The binder covered a surface of a thiol-disulfide isomerase-like thioredoxin from Campylobacterota, formed by several loops, a short stretch of strand and the adjoining helices. All structures and outcomes came from comparing computed models, and none was measured.

Target sequence: MKFWLTLFVSCSILFFQGCSSDKKRKDEDKNMSSPQTLKREKITLQDVYGKSIQANPTEKGFTFSGFENKVVLVNFFTTWCPPCKAEIPHLINLQEKYKEHFVIISVLLEENKSNEEIQSFIKFNAINYIITNGPENFEFAKNVGGVKNIPFMFLYDRNGNYSTHYVGAIPEEMIDADIKKVL

Starting binder sequence: DTYYFDPDGNATFSKEDVNDEFTSFSLTLYDDNGNEVFTTWMWVFKDGLDDEEVYEIRDYFYRIYRRLRRLLR

In the starting model, the binder's third strand ran along two target loops, making backbone hydrogen bonds from W41, W43 and F45 to target A169, I150 and K148, respectively. The binder's helix lay across target V167, P171 and M174. Each design carried replacements in the binder and was compared with the parent, the best binder up to that point.

## Design 1

I57G/I64N underperformed the parent in silico and was dropped. The variant could not be placed reliably on the target. Both positions lay in the helix, where I64 had packed against target M174 and I57 had made no consistent contact. Asparagine is a poor partner for methionine and glycine tends to destabilize helices, so either replacement could have been responsible.

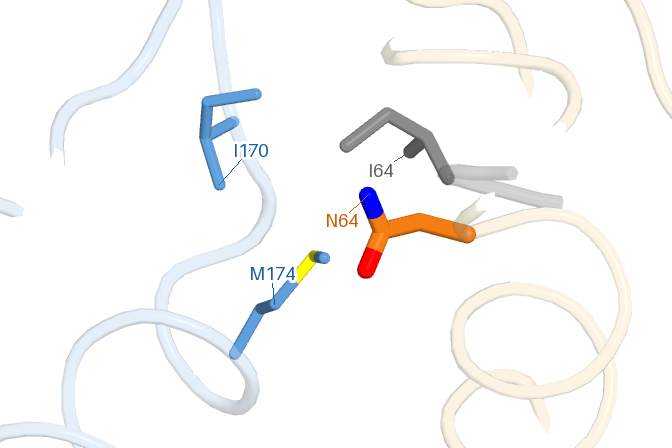
I64N is shown near target I170 and M174, with the old side chain gray, the new one orange and target residues blue. These views use one predicted model apiece and draw its polar contacts as dashes; only those that persist from model to model count as bonds in the text.

## Design 2

The helix replacements E52Q/R67H also underperformed in silico, leaving the binding mode uncertain, and were discarded. E52 had lacked a regular partner, whereas R67 had lain against target M174 and formed a salt bridge with target D178, despite the nearby positive charge of target K181. Histidine, shorter and mostly uncharged, was probably unable to maintain that bridge.

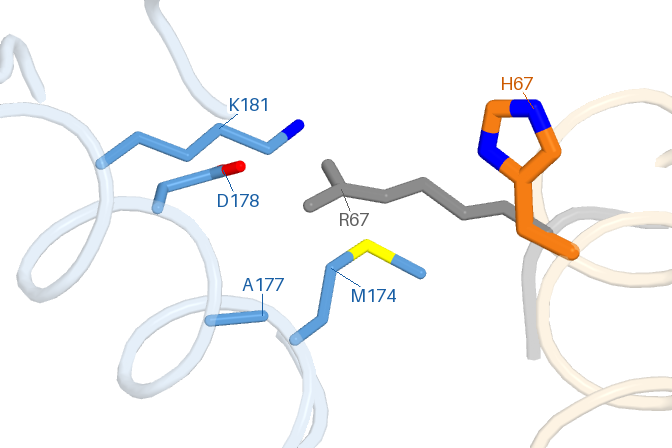
R67H, overlaid on the parent's pose, is shown with target M174, A177, D178 and K181.

## Design 3

With T40W/D50I, the binder underperformed in silico and no dependable complex emerged, so the parent stayed. T40, in the third strand, had hydrogen-bonded to the backbone of target A169, while the loop residue D50 had no lasting contact. Tryptophan may have been too bulky beside the paired backbones, although the two replacements were not separated.

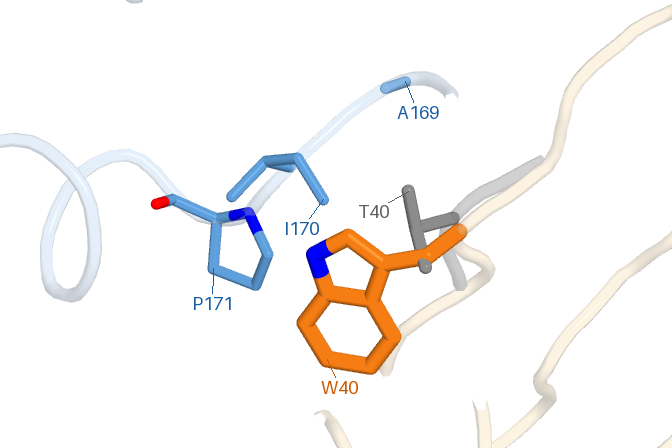
T40W is shown beside target A169, I170 and P171.

## Design 4

W43Y matched the parent in silico and was not retained. The pose shifted, but tyrosine reproduced the strand tryptophan's packing on target W80, P82 and P83 and its backbone hydrogen bond with target I150. Aromatic faces stack well on proline, and the smaller ring apparently sufficed.

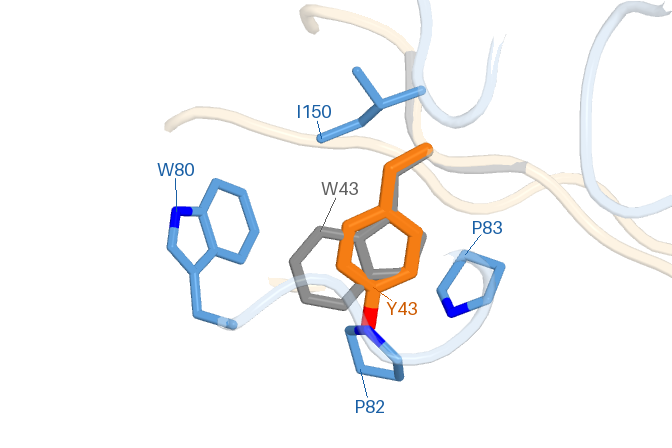
W43Y is shown with target W80, P82, P83 and I150.

## Design 5

F38Y/E53D made little difference in silico, and the parent was kept. In a shifted pose, strand position 38 exchanged packing on target P171 for a glancing contact with target E173. Helix position 53 lost its salt bridge to target K148 and lay against target M1. Either the original contacts were dispensable or the new arrangement compensated for them.

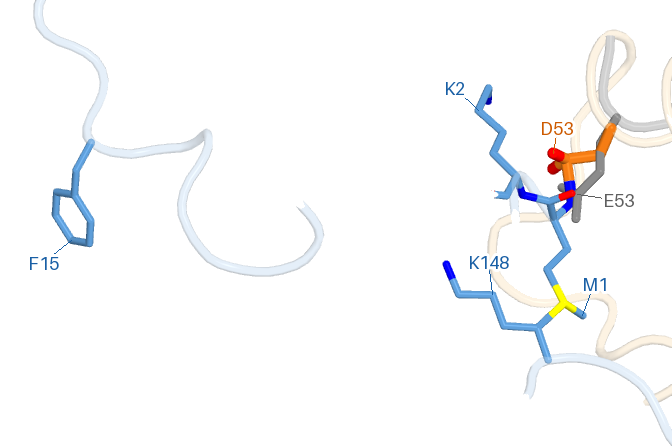
E53D is shown with target M1, K2, F15 and K148.

## Design 6

E56Q/R63K performed about as well as the parent in silico and was set aside. Although the pose moved, neither helix position engaged the target consistently before or after. Both side chains remained polar, as suits solvent-facing sites.

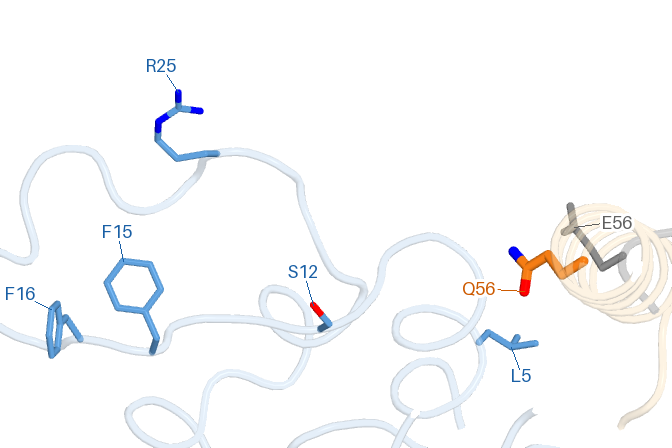
E56Q is shown with target L5, S12, F15, F16 and R25.

## Design 7

D51A left performance in silico essentially unchanged and was not adopted. The binder settled differently, but neither aspartate nor alanine at this helix position held a target contact, suggesting that the charge contributed little.

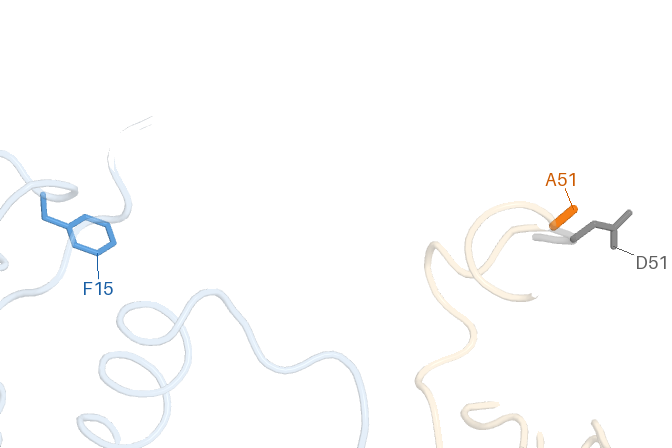
D51A is shown near target F15.

## Design 8

D51E, at the same position, was likewise on a par with the parent in silico. Lengthening the acidic side chain by one methylene brought no stable contact, and aspartate was kept.

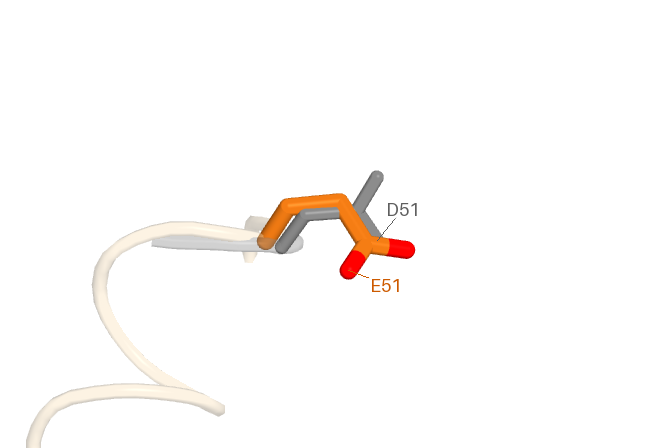
D51E is shown with the old binder overlaid on the new pose and no target residue close enough to draw.

## Design 9

The outcome for E56D was also neutral in silico, so the parent stood. The helix residue kept its charge and lost some reach, but it had no regular target partner at either length.

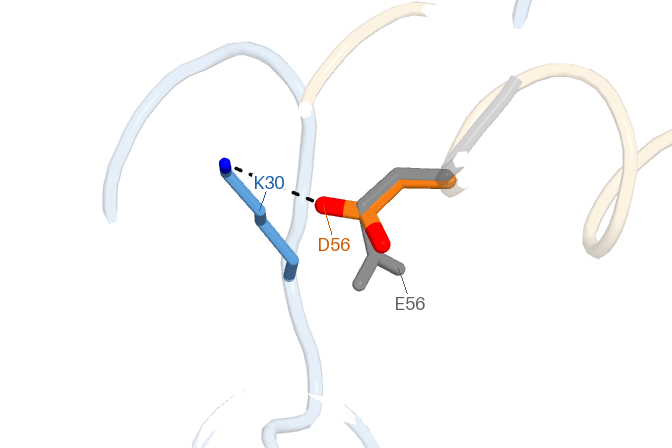
E56D is shown near target K30, with the old binder overlaid on the new pose.

## Design 10

E52Q alone neither outperformed nor underperformed in silico and was not carried forward. Neither side chain made a persistent target contact. Because this replacement was harmless by itself, R67H became the likely cause of the decline in design 2.

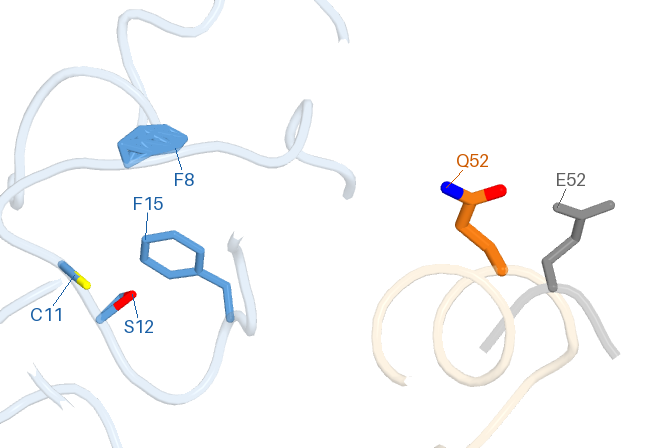
E52Q is shown with target F8, C11, S12 and F15.

## Design 11

E52P/E56Q was comparable to the parent in silico and was also set aside. The pose changed, while both positions remained without a consistent partner. Proline may have been tolerated because position 52 lay near the start of the helix, where its missing amide hydrogen costs little.

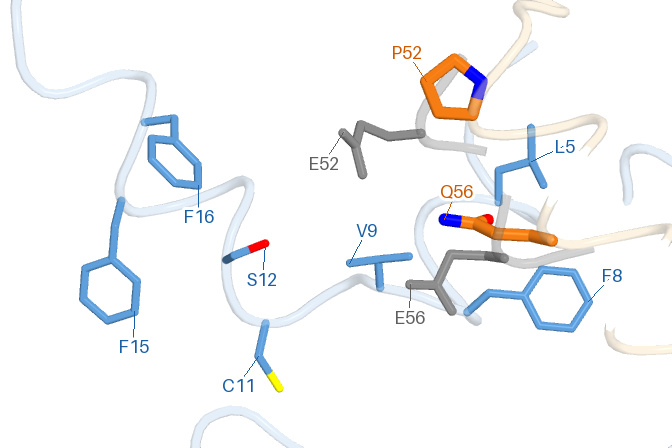
E52P/E56Q is shown with target L5, F8, S12, F15 and F16.

## Design 12

L72R outperformed the parent in silico and became the new parent. The leucine, near the end of the helix, had made no sustained contact, whereas arginine formed a salt bridge with target E173. The pose adjusted, and binder L71 also came to rest on that glutamate. A long, positive side chain thus appeared to recruit an acidic residue at the rim of the interface.

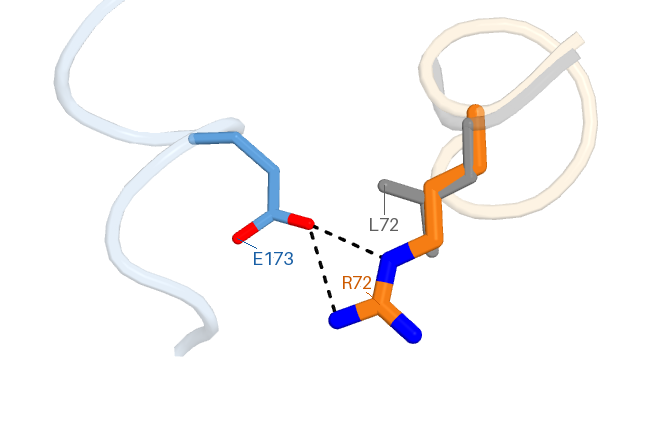
L72R is shown with target E173, with the old binder overlaid on the new pose.

## Design 13

Y55I/L68H underperformed by a wide margin in silico and was rejected. Helix position 55 had no regular contact in either form. L68 had packed on target P171 and E173, but in the shifted pose histidine lay against target M174 instead. Losing a nonpolar cover for the proline was a plausible cause, although an effect of Y55I on the binder's fold could not be excluded.

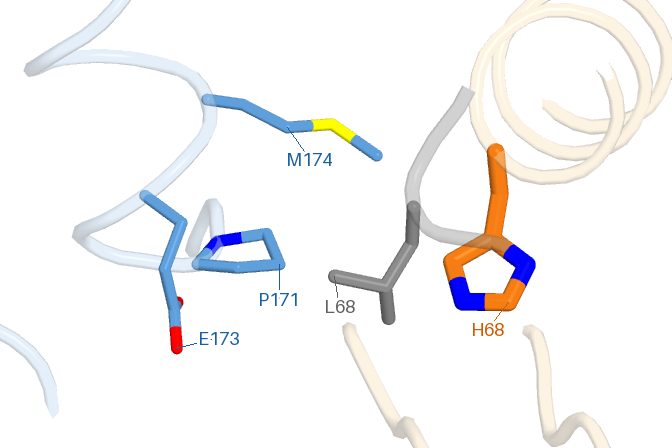
L68H is shown with target P171, E173 and M174.

## Design 14

Exchanging two helix aromatics, Y60F/F61Y, gave a design that underperformed in silico and was not kept. F60 packed on target Y166, V167 and I170 but lacked the hydroxyl through which Y60 had bonded to the V167 backbone. Position 61 lost its marginal contact with target V167, while binder L68 gained one with target M174. The added packing may not have repaid the lost hydrogen bond, though neither replacement was tested alone.

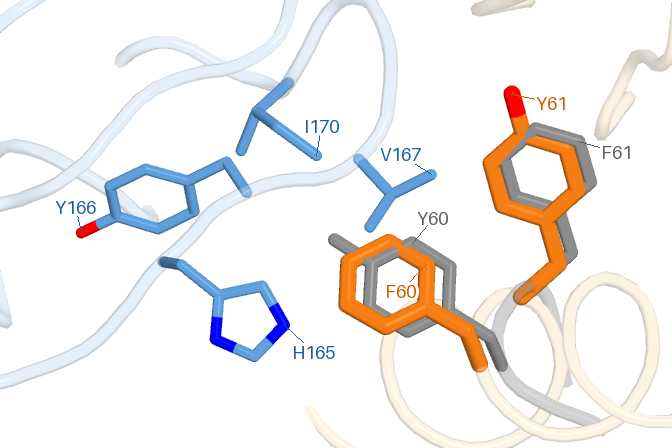
Y60F/F61Y is shown with target H165, Y166, V167 and I170.

## Design 15

I64F/L71W markedly underperformed in silico, yielded no trustworthy pose and was discarded. Both original helix residues had packed on target M174, and L71 also on target E173. Two large, rigid rings probably crowded a surface that aliphatic side chains had fitted.

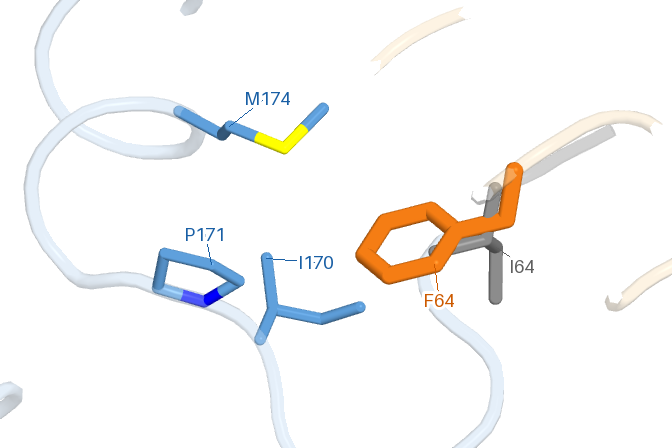
I64F is shown with target I170, P171 and M174.

## Design 16

T40M/M42T substantially outperformed the parent in silico and replaced it. In the third strand, M40 gave up the threonine's hydrogen bond to the target A169 backbone and packed on target P171. At position 42, methionine had merely packed on target N149, V167 and G168. Threonine kept the V167 contact and added hydrogen bonds to target N149 and the target I150 backbone.

The pose shifted, bringing binder F45, Y60 and L68 against target W4, Y166 and M174, respectively. The pair seemed to match each site's chemistry, with a flexible nonpolar chain on the proline and a small hydroxyl-bearing one by the polar loop, but their separate contributions were unknown.

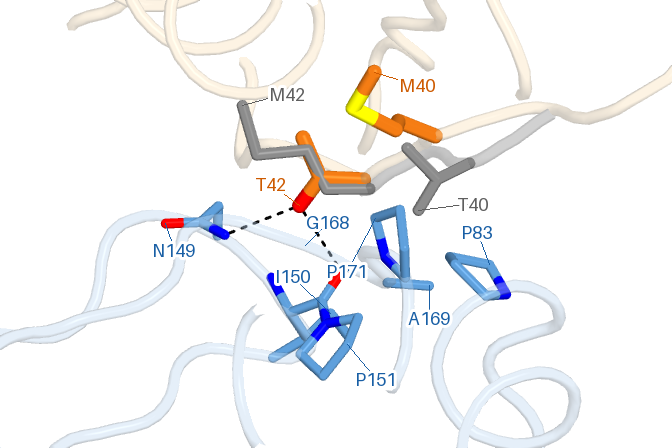
T40M/M42T is shown with target N149, I150, G168, A169 and P171, with the old binder overlaid on the new pose.

## Design 17

T42L/I64V underperformed the new parent heavily in silico and was dropped. Leucine packed on target N149 and V167 but could make neither of the threonine's hydrogen bonds, while V64 still touched target M174. Binder F45 and Y60 lost their packing on target W4 and Y166, and binder E53 lost its salt bridge to target K148. This pattern suggested a need for the hydroxyl at position 42, although the smaller valine may have contributed.

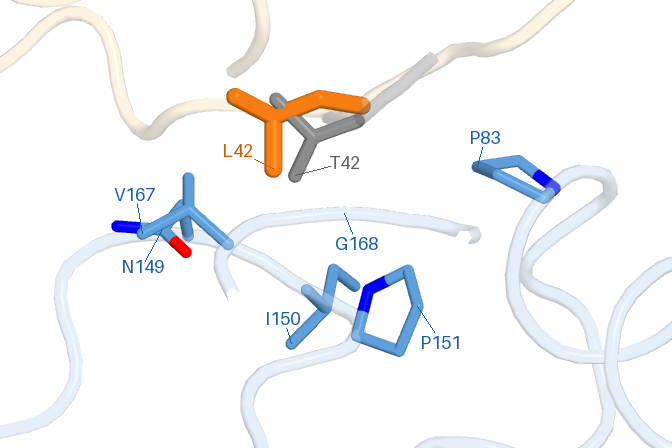
T42L is shown with target N149, I150, V167 and G168.

## Design 18

W43Y/D59E was level with the parent in silico and was not adopted. Tyrosine again preserved the packing on target W80, P82 and P83 and the backbone bond with target I150, and helix position 59 had no consistent partner either way. Binder F45 lost contact with target W4 at no evident cost.

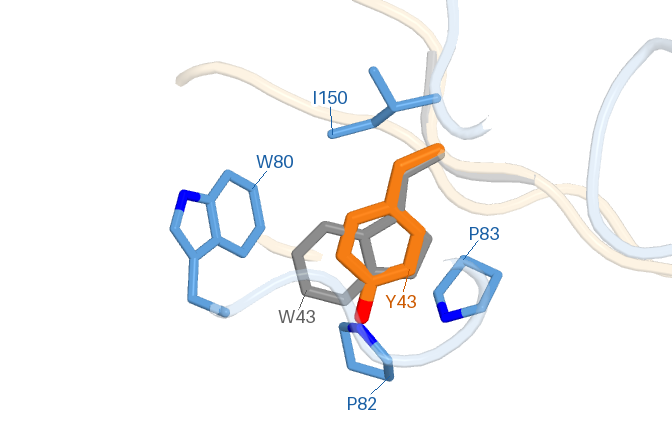
W43Y is shown with target W80, P82, P83 and I150.

## The resulting interface

The best binder was design 16, which carried T40M/M42T/L72R. It far outperformed the starting binder in silico, and its interface was predicted with confidence.

Final binder sequence: DTYYFDPDGNATFSKEDVNDEFTSFSLTLYDDNGNEVFTMWTWVFKDGLDDEEVYEIRDYFYRIYRRLRRLRR

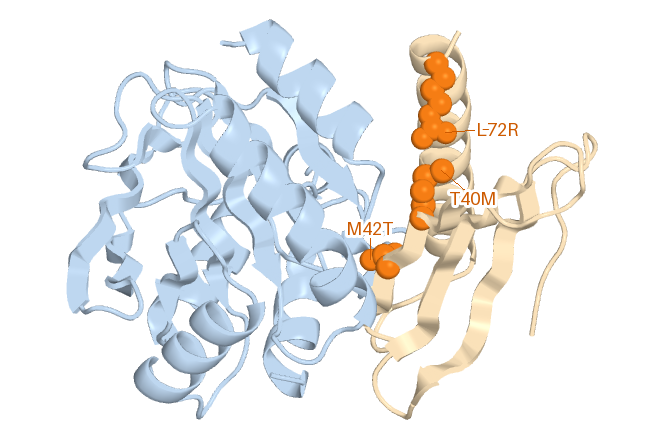
The final complex is shown with the target pale blue, the binder pale orange and the T40M/M42T/L72R side chains as orange spheres.

The predictions favored a binder strand whose backbone paired with target K148, I150 and A169. Its aromatic residues W41 and W43 covered target P82 and P83, with tyrosine serving equally at position 43. The preferred combination along this strand was a flexible nonpolar residue at 40, against target P171, and a small hydrogen-bonding residue at 42, facing target N149 and I150.

On the binder helix, the models favored tyrosine at 60 for the target V167 backbone, medium aliphatic residues at 64, 68 and 71 around target P171 and M174, and arginines at 67 and 72 for target D178 and E173. Helix positions 51, 52, 56, 59 and 63 tolerated the replacements tried but offered no gain.

The changes to avoid, all inferred from paired replacements, were tryptophan at binder position 40, loss of the hydroxyl at 42 or 60, histidine at 67 or 68, and polar or bulky aromatic residues in place of the aliphatic side chains covering target M174.